An isoleucine on a β-strand, flanked by other greasy side chains and close to a lysine and a glutamate, marked this site on uL24, a protein of the bacterial large ribosomal subunit. The binder was a nanobody, numbered here sequentially along its chain rather than by an antibody scheme. All structures and effects on binding below were computed, and none was measured at the bench.

Target: MPRFIRTKNVNEHAVKTKVKRGDEVVVLAGKEKGRRGKVVSVDSKTMKCIVEGLNEYKKHVKSQPGGQPGGIITIAMPIHLSNVMVIDKTTGKPTRVGRRWVNDRWLRYAKVSDQLIDSE

Starting nanobody: QVQLVETGGGLVQAGGSLRLSCATSGFKFSLNLQGWYRQAPGKERELVASINAGGSIDYADSVKGRFTISRDNAKNTISLEMNSLKPDDTAVYYCNIISLSDPGATNWGQGTQVTVSS

In the starting model, CDR2 supplied the polar contacts, with Asn52 and Ser56 hydrogen-bonded to target Glu56 and Asp58 paired with target Lys58. In CDR3, Ile98 and Leu100 lay against target Ile73 and Ile75. Each candidate was compared with the parent sequence, meaning the best design up to that point.

## Candidate 1

Ser50→Gly + Asp58→Asn was predicted to weaken binding. Asp58 had formed a salt bridge with target Lys58, hydrogen-bonded to Thr74 and rested on Ile72 and Ile73. Neither the neutral Asn58 nor Gly50 held a steady contact, and the nanobody shifted. Losing the charge was a plausible cause, although Ser50, which had only grazed the target, changed too.

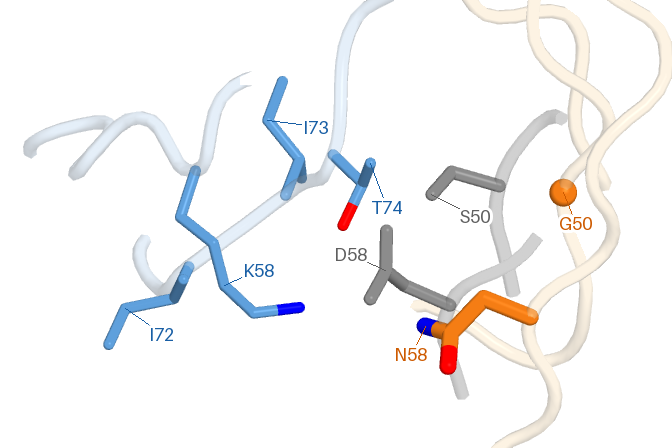
Asp58→Asn and Ser50→Gly beside target Lys58, Ile72, Ile73 and Thr74, with old side chains gray, new ones orange and target residues blue. Throughout, dashed lines are the polar contacts of just the one model drawn; the description keeps to bonds found in a majority of the models.

## Candidate 2

Asp58→Asn + Leu100→Met weakened predicted binding sharply. This time Asn58 kept its packing and a hydrogen bond to target Thr74, but the salt bridge was again missing. Met100 reached beyond target Ile75 to Lys59, Val61 and Ile73, yet the wider contact did not rescue the pair. Both results suggested that position 58 needed its charge.

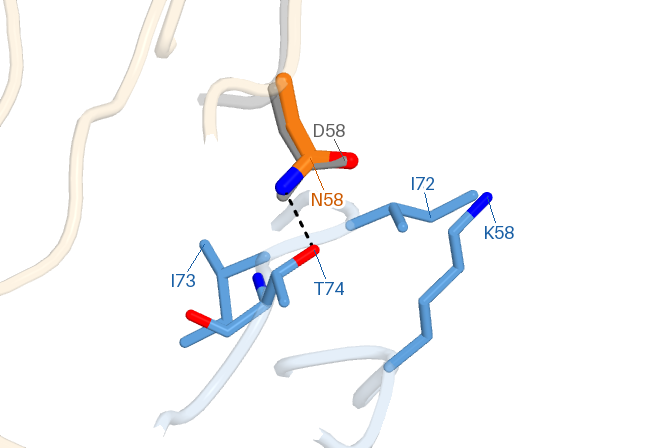
Asp58→Asn with target Lys58, Ile72, Ile73 and Thr74.

## Candidate 3

With Ser50→Leu + Ser99→Gly, binding was predicted to weaken. Leu50 settled on target Ile73, while Gly99 lost the backbone hydrogen bond that serine had made to target Gln68. The pose moved, breaking the Asp58 salt bridge and lifting Ile98 off target Ile73. The leucine may have bought its contact by displacing its neighbours.

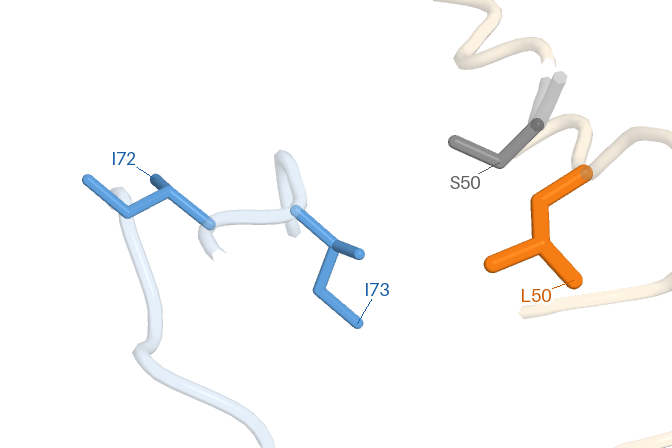
Ser50→Leu next to target Ile72 and Ile73.

## Candidate 4

Leu33→Asp + Thr106→Val also came out with weaker predicted binding. Leu33 had brushed target Ile73 and Thr74, whereas the aspartate found no stable partner, perhaps because a charge suited that greasy surface poorly. Val106 only skimmed target Gln68, against which the threonine had packed.

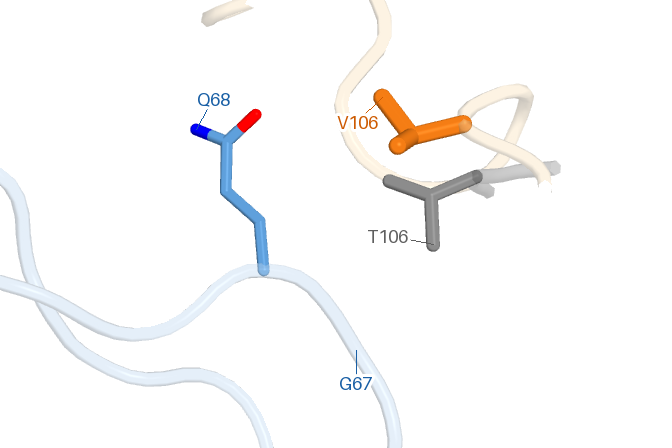
Thr106→Val near target Gly67 and Gln68.

## Candidate 5

Ser50→Arg + Gly54→Pro + Ser99→Val + Pro103→Ile was predicted to weaken binding greatly. No reliable pose emerged, so the new contacts could not be read. In the parent sequence, Ser99 and Pro103 had bonded through their backbones to target Gln68, while Ser50 and Gly54 made only glancing contact. The blame could not be assigned to any one mutation.

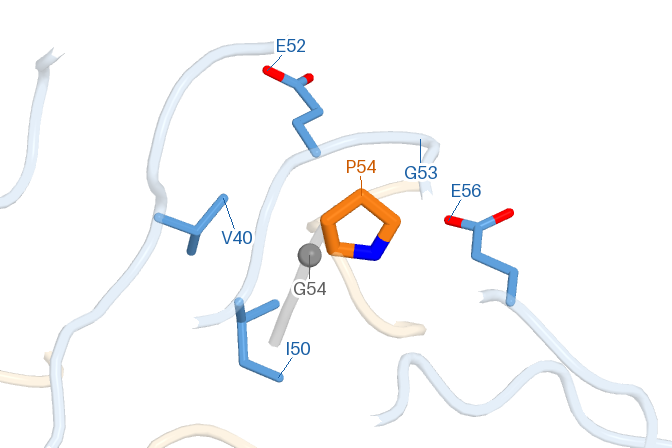
Gly54→Pro with target Val40, Ile50, Glu52, Gly53 and Glu56.

## Candidate 6

For Leu33→Phe + Ser50→Lys + Ala53→Met + Gly104→Ser, the prediction was much weaker binding. The complex could not be placed with confidence. Each mutation enlarged a residue that had been just within reach of the target, so crowding was possible, as was a cost for putting lysine beside target Ile72 and Ile73.

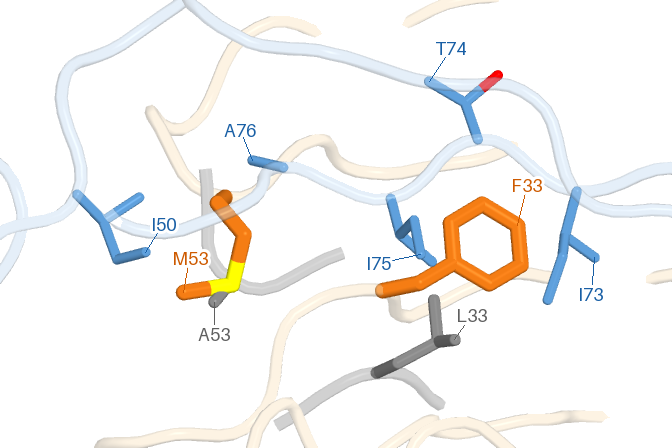
Leu33→Phe and Ala53→Met near target Ile50, Ile73, Thr74, Ile75 and Ala76.

## Candidate 7

Leu31→His + Ser50→Ile was predicted to weaken binding severely, and it too left the pose uncertain. Leu31 had sat lightly against target Ser41. A branched isoleucine at position 50 may have fitted badly against target Ile72 and Ile73, but the histidine could equally have contributed.

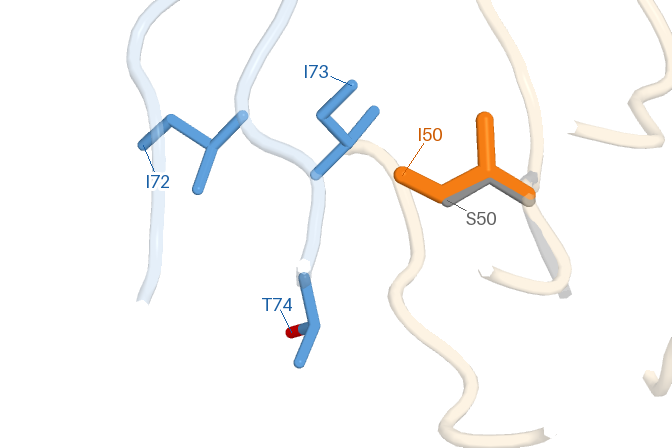
Ser50→Ile laid onto the parent sequence's pose, beside target Ile72, Ile73 and Thr74.

## Candidate 8

Leu31→Phe + Leu100→Val was predicted to strengthen binding. Where the leucine had merely grazed target Ser41, Phe31 packed against Ile50 and Pro78, nonpolar surfaces well suited to an aromatic ring. Val100 retained the contact with target Ile75, and Leu33 and Ala53 closed onto target Ile73 and Ile50, respectively. The ring looked the likelier contributor, though it was not tested alone. This candidate became the parent sequence.

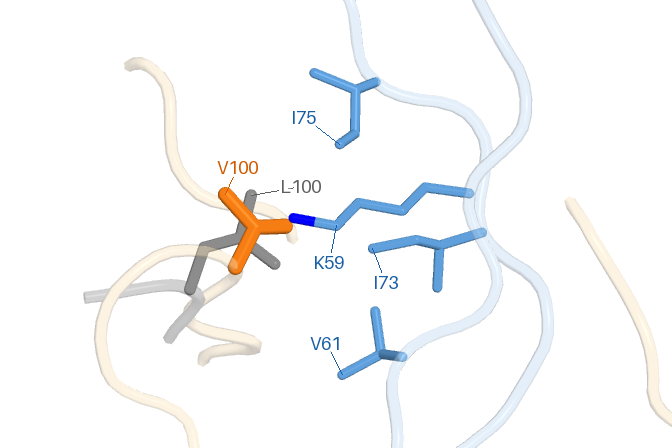
Leu100→Val with target Lys59, Val61, Ile73 and Ile75.

## Candidate 9

Leu33→Arg + Ser50→Asn + Ala53→Pro + Ser99→Gly produced a large drop in predicted binding. There was no trustworthy pose to inspect. Leu33 and Ala53 had been resting on target isoleucines, and a charge at the first or a backbone constraint at the second could have upset that packing.

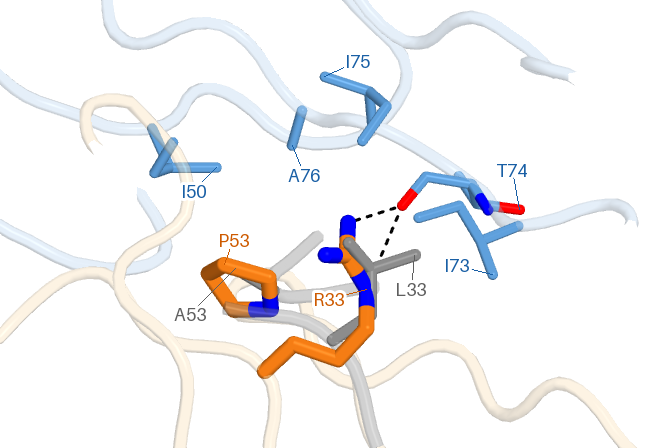
Leu33→Arg and Ala53→Pro near target Ile50, Ile73, Thr74, Ile75 and Ala76.

## Candidate 10

Binding was expected to be far weaker with Leu33→Met + Ala53→Val + Gly54→Phe + Ser99→Leu. Again the model gave no dependable arrangement. Gly54 had lain close to target Val40, Ile50 and Ala76, where a phenyl ring may not have had room, though the other mutations clouded that reading.

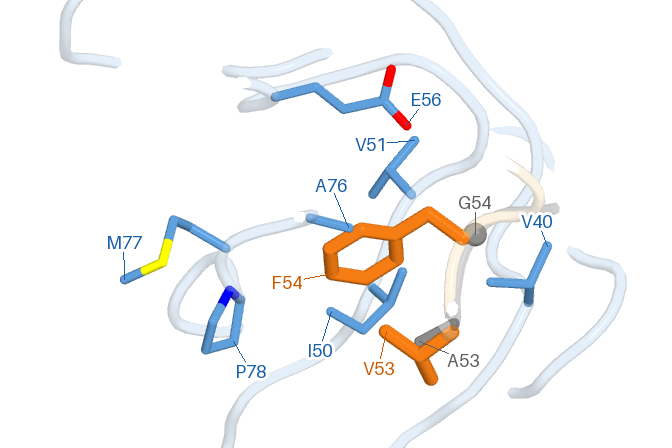
Gly54→Phe and Ala53→Val laid onto the parent sequence's pose, near target Val40, Ile50, Glu56, Ala76 and Pro78.

## Candidate 11

Gly54→Pro + Ser101→Tyr strengthened predicted binding. Proline packed against target Val40, Ile50, Glu52 and Ala76, apparently filling space that glycine had left empty. Tyr101 lightly touched target Lys48 and Pro78, where serine had made no lasting contact. As the pose shifted, Phe31 gained target Ser41, Val42 and Asp43, while binder Arg45, Ala53 and Pro103 each gave up a contact. Pro54 had also appeared in candidate 5, so its effect evidently depended on the surrounding sequence. Both mutations entered the parent sequence.

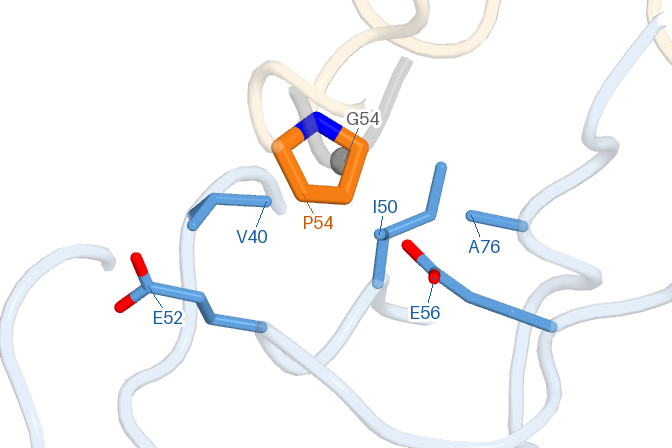
Gly54→Pro among target Val40, Ile50, Glu52, Glu56 and Ala76.

## Candidate 12

Leu33→Val + Ser50→Ala was predicted to weaken binding substantially. Val33 stayed on target Ile73 and Ala50 joined it there, while Phe31 came away from target Ser41 and Val42. These modest changes did not readily explain so large a loss.

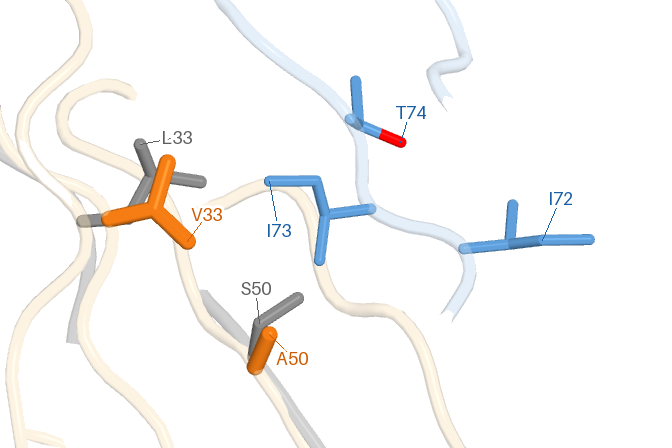
Leu33→Val and Ser50→Ala beside target Ile72, Ile73 and Thr74.

## Candidate 13

Under Ile98→Val + Tyr101→Ala, modelled binding fell steeply. Val98 still reached target Ile73, but Ala101 lost the tyrosine's light contact with target Lys48 and Pro78. The nanobody moved, and although CDR3 picked up target Lys59 and Gln64, Phe31 lost Val42, Asp43 and Lys48. The tyrosine may have helped hold Phe31 in place.

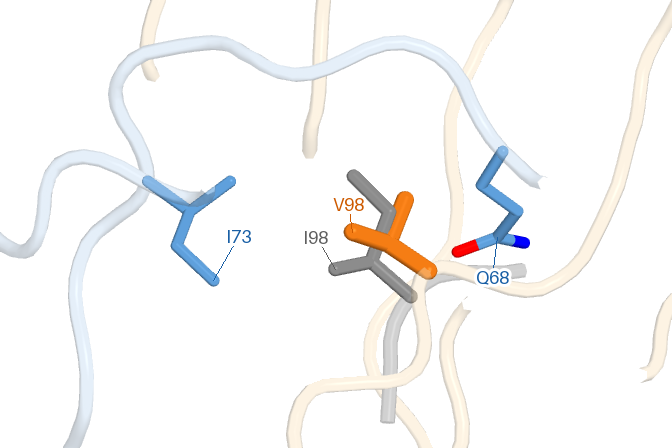
Ile98→Val with target Gln68 and Ile73.

## Candidate 14

Asn52→Asp + Pro54→Trp was predicted to weaken binding drastically, and no convincing pose remained. Asn52 had hydrogen-bonded to target Glu56 and the Thr74 backbone. Aspartate could not donate such bonds and would probably repel the glutamate, while tryptophan was likely too large for the space proline had occupied.

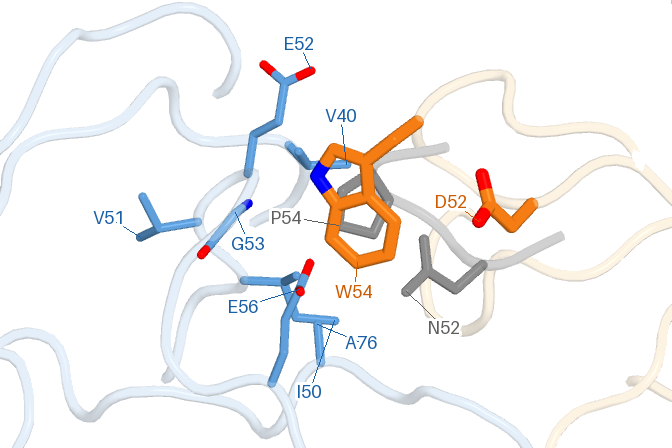
Pro54→Trp and Asn52→Asp near target Val40, Ile50, Glu52, Glu56 and Ala76.

## Candidate 15

Asn32→Tyr + Leu33→Val + Ala53→Leu + Ile98→Val was predicted to strengthen binding. Leu53 packed on target Ile50, which alanine had been only grazing, and position 33 moved from target Ile73 to Ile75. Tyr32, like the asparagine, made no steady contact, and Val98 left target Ile73. Elsewhere, binder Ser30 hydrogen-bonded to target Asp43 and Leu47 met target Ile72, while Phe31 lost target Val42.

The gain could not be traced to one mutation. Still, Val33 and Val98 were acceptable here, which cast suspicion on Ala50 in candidate 12 and Ala101 in candidate 13. All four mutations were carried into the parent sequence.

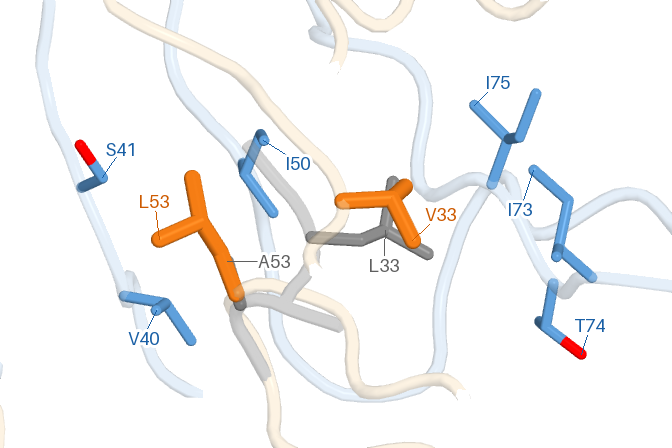
Leu33→Val and Ala53→Leu with target Val40, Ser41, Ile50, Ile73, Thr74 and Ile75.

## Candidate 16

Asn52→Met + Ser56→Val led to much weaker predicted binding. Met52 packed on target Ile75 and Ala76, and Val56 stayed against Thr74, but the hydrogen bonds from these positions to target Glu56 and the Thr74 backbone were gone. Ser30 also lost target Asp43. New packing apparently could not make up for stripping the glutamate of its partners.

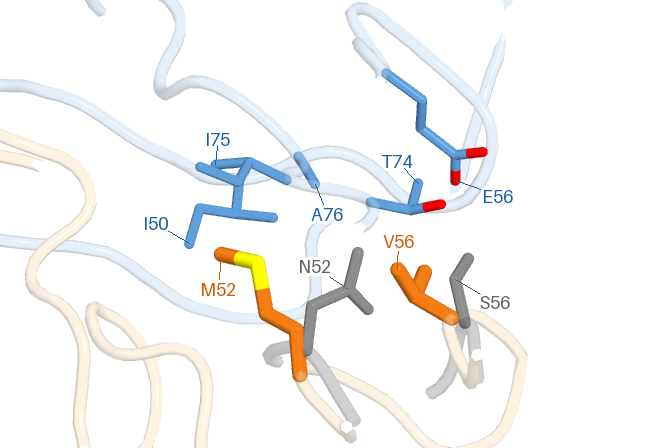
Asn52→Met and Ser56→Val near target Ile50, Glu56, Thr74, Ile75 and Ala76.

## What the target wanted

Candidate 15 was the best design overall, with a confidently modelled interface and far stronger predicted binding than the starting nanobody.

Final nanobody: QVQLVETGGGLVQAGGSLRLSCATSGFKFSFYVQGWYRQAPGKERELVASINLPGSIDYADSVKGRFTISRDNAKNTISLEMNSLKPDDTAVYYCNIVSVYDPGATNWGQGTQVTVSS

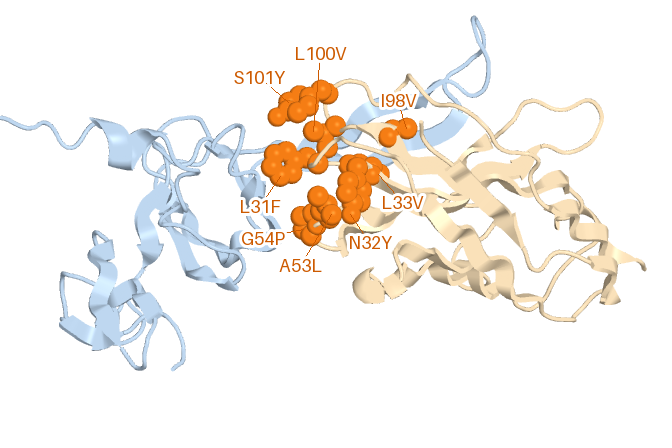
The whole final complex, with the target pale blue, the binder pale orange and the side chains that differ from the start as orange spheres.

The predictions favored keeping the polar core of CDR2: hydrogen-bond donors at Asn52 and Ser56 for target Glu56, and an acidic Asp58 for target Lys58 and Thr74. They also favored Ser50 against target Ile73. Every candidate that replaced it fared worse, although it was never changed alone.

Around that core, the favored designs added nonpolar side chains of fitting size. Aromatic Phe31 and aliphatic Leu53 covered target Ile50, and compact Pro54 sat by target Val40 and Ala76. Val33 and Val100 packed on target Ile75, Tyr101 lay on target Met77 and Pro78, and at the edge Ser30 offered a hydroxyl to target Asp43.

With the caveat that mutations always came in groups, the predictions argued against a charge at position 33, a large aromatic at 54, trimming Tyr101 to alanine, neutralizing Asp58, and trading the CDR2 hydrogen bonds for hydrophobic contact.